# Antibody contacts with a bacterial EthD domain-containing protein

Target, an EthD domain-containing protein: MHIAILVRRLREGMGYEDFVKAWYPDKGFGFASGRGPIVATSVADPREIVTVALFELKPGEEMDAAMERIAEQEAVRHDRIEQVIESTSLRGLYEANEEFDFASDESVAAGRPDYVERS

Starting antibody Fv: VH: QVQLQQSGAELAKPGASVNLSCKASGYTLTNYNMHWVKQRPGQGLEWIGYINPDSGITSYNQQFKDKATLTADKSSSTAYMQLSRLTYEDSSVYYCARKAVGSPNLPHGIDVWGTGTTVTVSS VL: DVLMTQIPLSLPVSLGDQASISCRSSQNLLAEFSPSRLEWYLQKPGQSPKLLIYKVSNRASGVPDRFSGSGSGTDFTLKISRVEAEDLGVYYCFQSLDRPYTFGSGTKLEIK

Folding the sequences together gives this model.
Amino acid sequence: MHIAILVRRLREGMGYEDFVKAWYPDKGFGFASGRGPIVATSVADPREIVTVALFELKPGEEMDAAMERIAEQEAVRHDRIEQVIESTSLRGLYEANEEFDFASDESVAAGRPDYVERS
Amino acid sequence: QVQLQQSGAELAKPGASVNLSCKASGYTLTNYNMHWVKQRPGQGLEWIGYINPDSGITSYNQQFKDKATLTADKSSSTAYMQLSRLTYEDSSVYYCARKAVGSPNLPHGIDVWGTGTTVTVSS
Amino acid sequence: DVLMTQIPLSLPVSLGDQASISCRSSQNLLAEFSPSRLEWYLQKPGQSPKLLIYKVSNRASGVPDRFSGSGSGTDFTLKISRVEAEDLGVYYCFQSLDRPYTFGSGTKLEIK
């Protein structure tokens, strides 16, 4: 599972809808599975947009091969995005290690790596 | 045949302004950004910025934001760069050059360059 | 800003030699689902620059197959399998991923 994350600043006068119109791909990326992308606007700065995608490569496919496979469509998409953004402050590709779920109000202390049951 | 014809050499005094032109022929401006590049004598290349002639959107290297102003006139197929408040440091060759915008069937690099305009700033 | 460092700055060769030019970016050029937007240009003496390679490894129209580009992330290489007289000049790498777009300092390919 990989995570792609970018943080971008919109040009003056551009909004979320302008960004999505430019950013939206013509076709999917052909990954085995994925979540998102999630596109979010900063609570503090309406010109800051983050995109987060989780994806798995097809069995046996290397990252370099996957990126080359989509390179042409991504070059086109990049050029569209460049017209609505001022800058990119974060560009990252990460390998996901673990996902945790702390949404409930139940105790999760027993799952802590060095947990010691009190007696 | 795709060509970018640049205006002739400029000789200017410190503090003056010059307007450089770049006339495109053999293609339609609307699918390409026009980039401008500086090259000081005997030195490397420095990206100044670009203009999208269709939308008028510009992007500048911050080092040139208060120096260069990019405009374009679609009706004459001509892009312009004004250099203001000239100093000795502005003496260079300036290239215009096109780069395709988002087309899978077009080259993705800066595929056509003008012949350059030499600007000389001296007292 | 993304700094592009080229090595070597001067590369003396004999005709027919292989040549290898290195370019290193100060930031990872691997875009979201896009390969590095890295290009190579050749400026022959007295001429404007010309596009050789785009998207790391794609040869521009009319560029001989003795030119090849490779690399990923921060490290990129241009190779010339058999140098010819018409290949002499200054080679520049260029990143067009993050503005301001930046050129490397150049590598002068010249006769020994």

All structures and binding effects described here were computed, not measured.

## The hydrophobic patch and the helix from E72 to E82

The first mutant, H:Y50W+L:F33H, looked in prediction like neither a better nor a worse binder than its parent, the starting design, which was retained. (H: and L: mark the heavy and light chains, each numbered sequentially; target residues have no prefix.) In CDR-H2, tryptophan gave up the tyrosine's hydrogen bond to R11 and rested against Q83, which also gained contacts with H:N52 and H:V101. In CDR-L1, L:F33 had occupied a hydrophobic patch formed by A4, F29, F31, F55, M67 and I70. The more polar histidine met only F29, F31 and E74, so gains and losses may have cancelled.

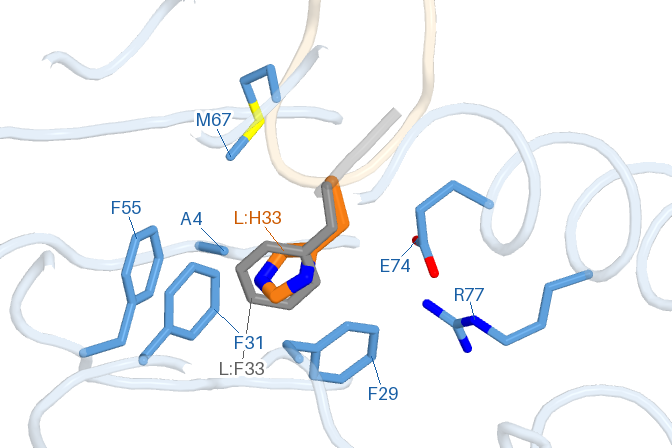
L:F33H near A4, F29, F31, F55 and M67, with the old side chain gray, the new one orange and target residues blue. In every panel, a dashed line is a polar contact in that particular model; the text goes by what most predictions agree on, which may be fewer bonds.

The H:H108M+L:D98H form was predicted to grip the target less tightly than the parent. H:H108 in CDR-H3 had hydrogen-bonded to E72, and L:D98 in CDR-L3 had formed a salt bridge with R91. Methionine is a poor hydrogen-bonding partner and histidine lacks aspartate's negative charge, but the mutant could not be placed reliably, so the cause remained uncertain.

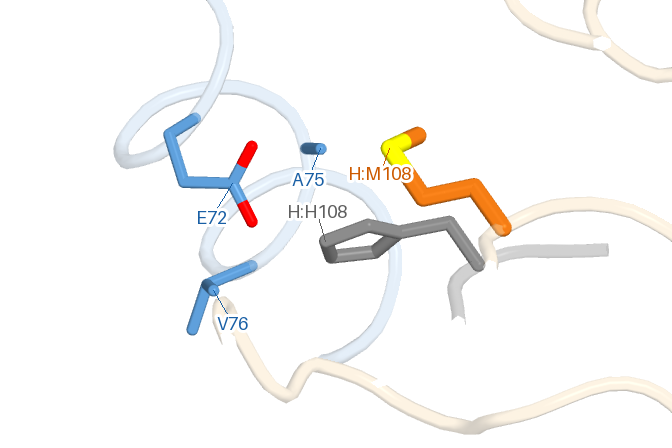
H:H108M with target residues E72, A75 and V76.

The computed effect of L:L97F+L:Y101G on binding was a large reduction. In the parent's CDR-L3, L:L97 lay against H78 and R91, its backbone hydrogen-bonded to H78, while L:Y101 hydrogen-bonded to E82. Phenylalanine may have crowded the first site, and glycine left no side chain for the second. No dependable model of the complex emerged to test either idea.

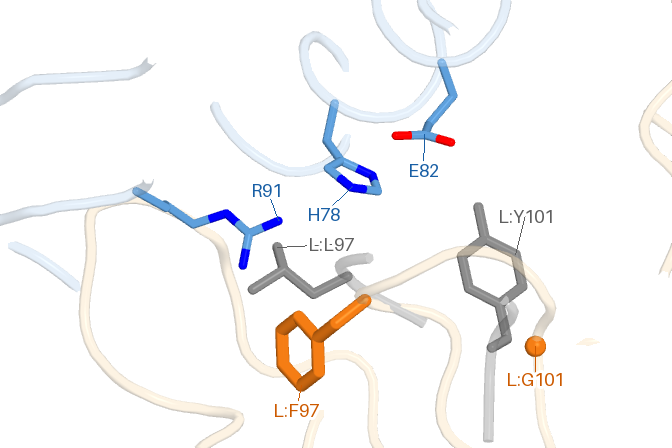
L:L97F and L:Y101G with target residues H78, E82 and R91.

H:N105L+L:S34R+L:R37K was a weaker predicted binder than the parent. H:N105 had only grazed E72, and L:S34 had sat against E74. L:R37 had hydrogen-bonded to H78 and the A75 backbone, leaned on H78 and formed a salt bridge with D79. Lysine kept the charge without arginine's flat end group, while the other replacements added bulk. With the binding arrangement unresolved, none could be singled out.

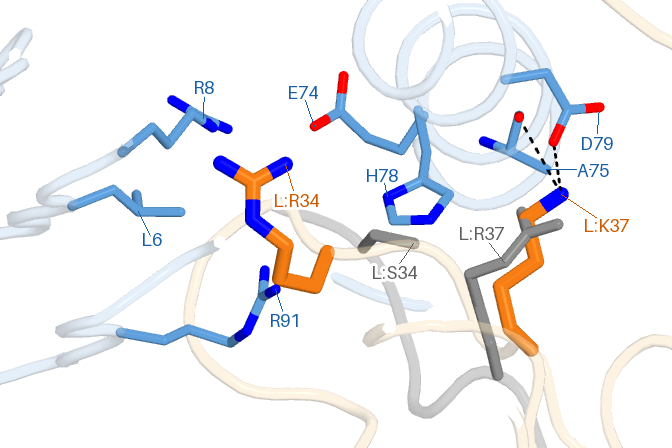
L:R37K and L:S34R with target residues including E74, A75, H78 and D79.

L:S34R+L:S96H+L:R99K was a large modelled loss for binding. L:S34R again put a long side chain beside E74, and histidine enlarged a serine that had scarcely reached H78. L:R99 had paired with E82 and hydrogen-bonded to the backbone of I85 and E86, despite the like charge of R11 nearby. Lysine may have been unable to span these partners, though its position could not be established. The starting design remained the parent.

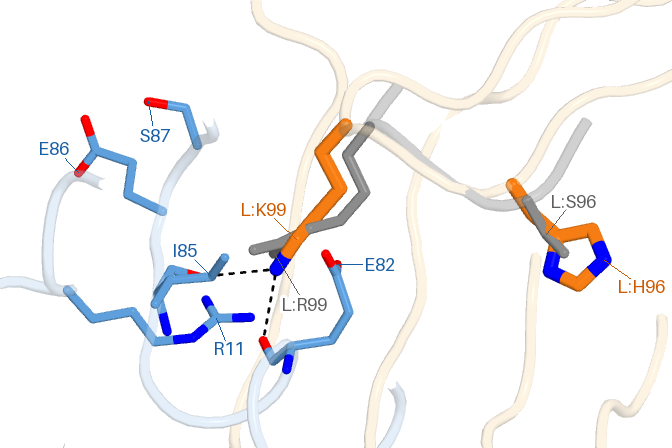
L:R99K and L:S96H with target residues R11, E82, I85 and E86.

## The helix face at A71, A75, D79 and Q83

H:V101I+L:P35L+L:V56A looked like a better binder in the predictions and became the parent. Isoleucine settled against D79 and Q83, which the shorter valine had just brushed. Leucine covered A75, whereas proline had met A71; alanines leave room on a helix for such nonpolar side chains. L:V56A had no steady contact before or after. Hydrogen bonds appeared from H:Y50 to E82, H:N52 to Q83 and H:S59 to R11, although L:F33 lost F31, F55 and I70. A closer fit along the helix plausibly outweighed that loss.

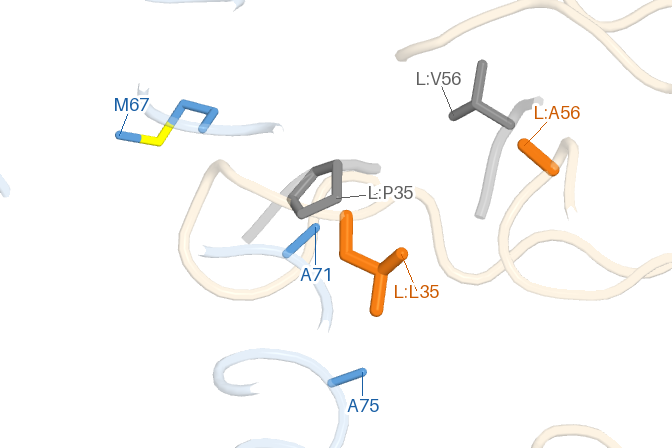
L:P35L and L:V56A with target residues M67, A71 and A75.

The H:N52L+H:A100K+L:L35V form was expected to hold the target less tightly than this new parent. H:L52 still touched Q83 but could not hydrogen-bond to it, and H:K100 remained at the edge of D79 without forming a salt bridge. L:V35 touched both A71 and A75. The H:Y50–E82 and H:S59–R11 hydrogen bonds disappeared, along with the H:I101–Q83 contact, suggesting that the heavy chain's hold had loosened.

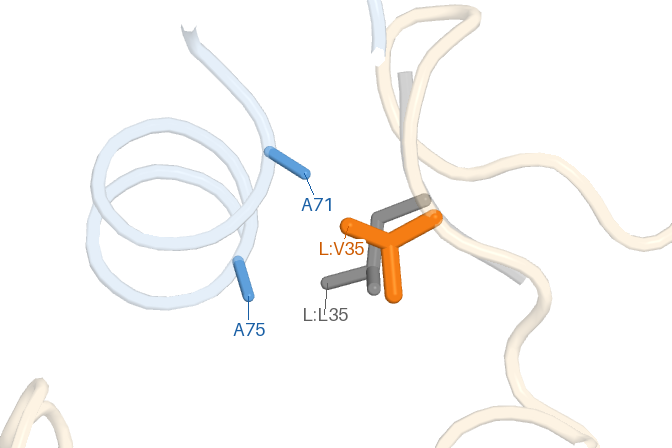
L:L35V with target residues A71 and A75.

For H:Y50A+L:E32Y+L:L97E, the predicted effect was a large reduction in binding. H:Y50 had hydrogen-bonded to R11, E82 and Q83, whereas alanine kept no steady contact. L:E32Y exchanged a salt bridge with R8 for contact with L93. L:E97 gained a salt bridge with R91 and a backbone hydrogen bond to H78, but these evidently did not compensate. Removing the tyrosine at H:50 was one plausible cost.

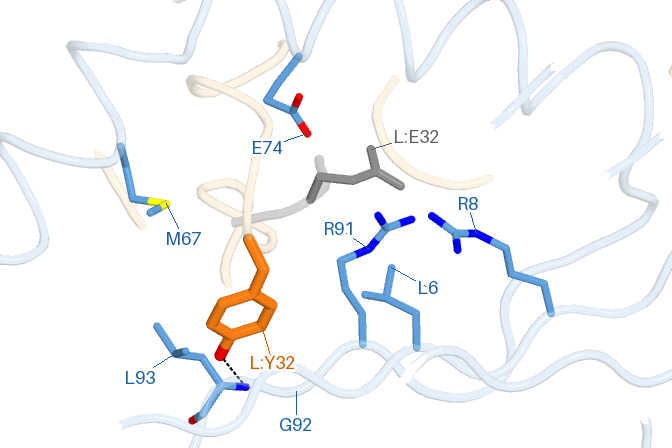
L:E32Y with target residues including L6, R8, E74 and L93.

H:I101V+L:L35Y+L:R37Y was modelled as a much weaker binder than the parent. Valine shortened the side chain that had reached D79 and Q83. One tyrosine replaced the leucine over A75, and the other replaced the arginine serving H78 and D79. These bulky, polar-tipped rings may have fitted poorly together, but no trustworthy bound structure showed whether they did.

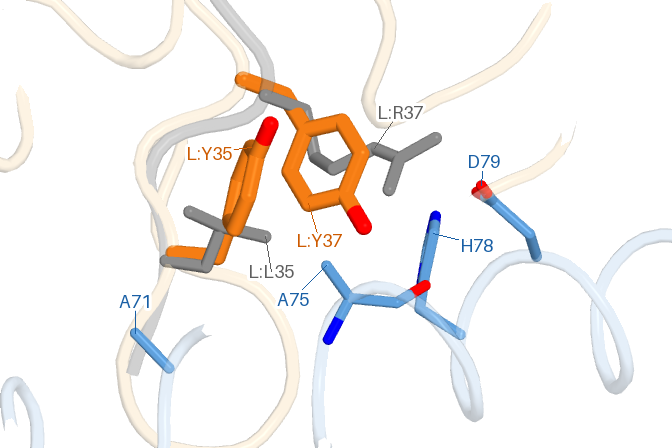
L:R37Y and L:L35Y with target residues A71, A75, H78 and D79.

H:I101T+L:L35M+L:Y101R was likewise a large computed loss for binding, and the parent stayed. Threonine offered D79 and Q83 less nonpolar surface, and methionine put a more flexible chain in place of the leucine at A75. Arginine might have paired with E82, the partner of L:Y101, but L:R99 already supplied positive charge there. The mutant's placement was too uncertain to separate these possibilities.

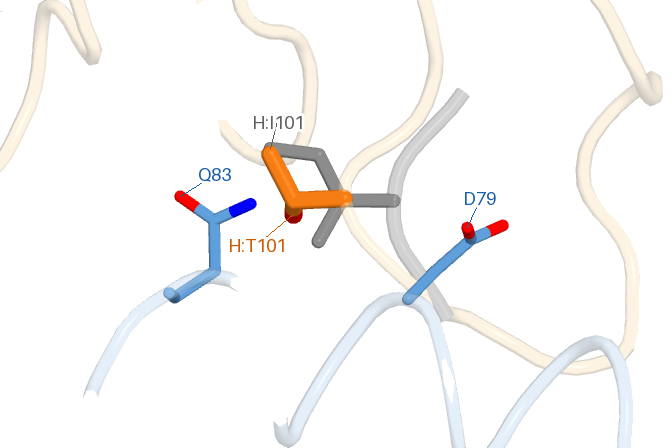
H:I101T with target residues D79 and Q83.

## The surroundings of D79, R11 and H78

H:A100G+L:S96D appeared in the models to be a better binder and became the parent. Glycine, like alanine, hardly touched D79. L:S96 had skimmed H78, and the aspartate lay near D79, a normally unfavorable pairing of like charges. However, the unchanged H:K99 now formed a salt bridge with D79, while the H:Y50–E82, H:S59–R11 and backbone H:G102–D79 hydrogen bonds were lost. Glycine's flexibility or the added negative charge may have repositioned the lysine; the direct contacts did not explain the gain.

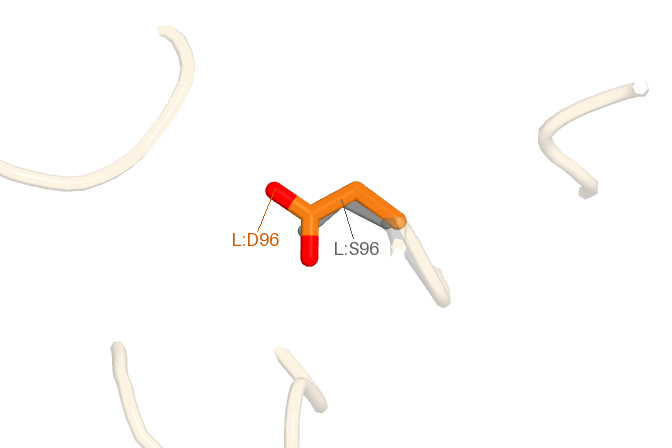
Close-up of L:S96D, with no target residue near enough to be drawn.

The H:Y50Q+H:I101Y+L:K55N form had a looser predicted grip than that parent. Glutamine lost the hydrogen bond to R11 and found no steady partner. In CDR-L2, asparagine gave up the salt bridge to E72 and merely grazed A75. H:Y101 touched D79 as well as Q83, and other contacts appeared with R11, E72 and V76, but these apparently failed to repay the lost polar interactions.

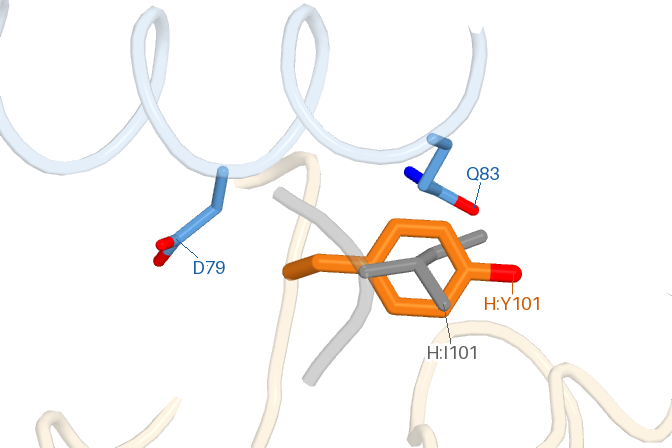
H:I101Y with target residues D79 and Q83.

The modelled effect of H:I57L+L:R37T+L:R99Y on binding was a reduction. H:L57 preserved the contact with R11. L:T37 still touched H78 but lacked arginine's hydrogen bonds and salt bridge. L:Y99 hydrogen-bonded to R11 and the E82 backbone, replacing the salt bridge with E82 and the bonds to the I85 and E86 backbone. The L:K55–E72 salt bridge also vanished, so the combined loss of charge pairs may have mattered.

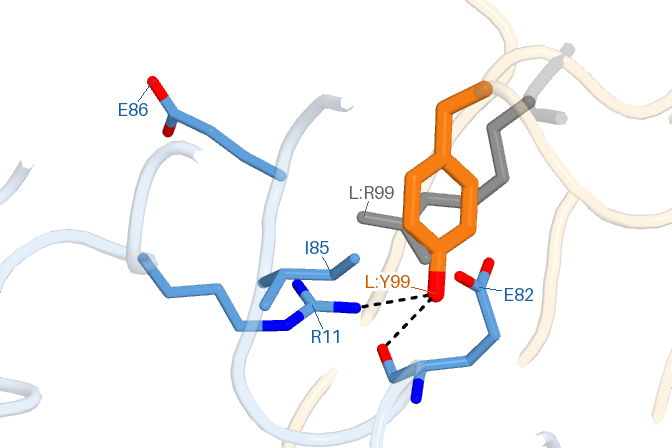
L:R99Y with target residues R11, E82, I85 and E86.

H:P107L+L:A31G+L:R37F was a stronger predicted binder than the parent and was carried forward. H:P107 had made no steady contact, whereas leucine lay across E72, A75 and V76. L:A31G removed a contact with H78, while L:F37 stayed against H78 without arginine's polar bonds. Backbone hydrogen bonds formed from H:G102 to R80 and L:E32 to E74, and L:F33 regained F29; the H:H108–E72 hydrogen bond and L:E32–R8 salt bridge were lost. Added nonpolar coverage of the helix probably helped, although no replacement was tested alone.

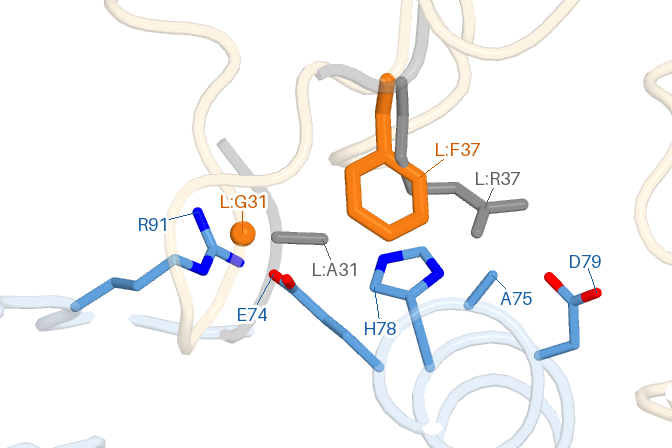
L:R37F and L:A31G with target residues E74, A75, H78, D79 and R91.

## The whole interface

This last mutant was the best overall, predicted to bind far better than the start, with moderate confidence in its interface. It carried H:A100G+H:V101I+H:P107L and L:A31G+L:P35L+L:R37F+L:V56A+L:S96D.

Final design: VH: QVQLQQSGAELAKPGASVNLSCKASGYTLTNYNMHWVKQRPGQGLEWIGYINPDSGITSYNQQFKDKATLTADKSSSTAYMQLSRLTYEDSSVYYCARKGIGSPNLLHGIDVWGTGTTVTVSS VL: DVLMTQIPLSLPVSLGDQASISCRSSQNLLGEFSLSFLEWYLQKPGQSPKLLIYKASNRASGVPDRFSGSGSGTDFTLKISRVEAEDLGVYYCFQDLDRPYTFGSGTKLEIK

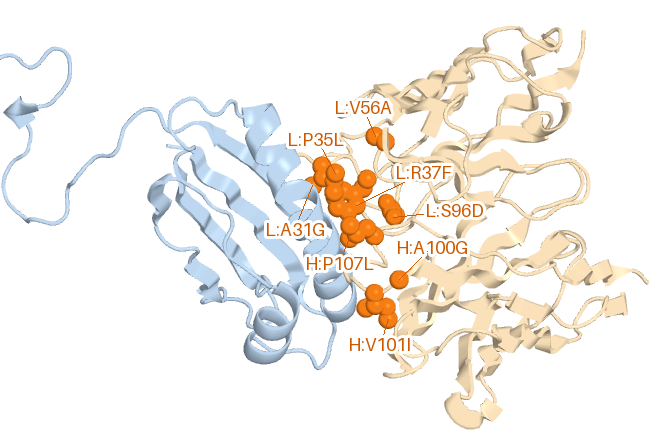
The final complex, with the target pale blue, the binder pale orange and side chains that differ from the start as orange spheres.

Because replacements always came in groups, the preferences at single positions remained inferences. The predictions favored nonpolar side chains along the target's helix: leucine at H:107 over E72, A75 and V76, leucine at L:35 over A71, E74 and A75, isoleucine at H:101 against Q83, and phenylalanine at L:37 against H78. L:F33 occupied the adjoining hydrophobic patch, although histidine was tolerated there in one combination.

Around these, the favored design paired H:K99 with D79, L:E32 with R77, L:D98 with R91, and L:R99 with E82 and the I85 and E86 backbone. H:Y50 hydrogen-bonded to R11 and E82, H:N52 to Q83, and L:Y101 to E82, while L:L97 lay against R91.

The predictions disfavored combinations that removed the aromatic ring at H:50, put arginine at L:34, displaced L:L35 or H:I101, or altered the CDR-L3 residues L:L97, L:D98, L:R99 and L:Y101. Overall, they favored covering the helix with well-fitted nonpolar groups while preserving the polar contacts around E82 and R91.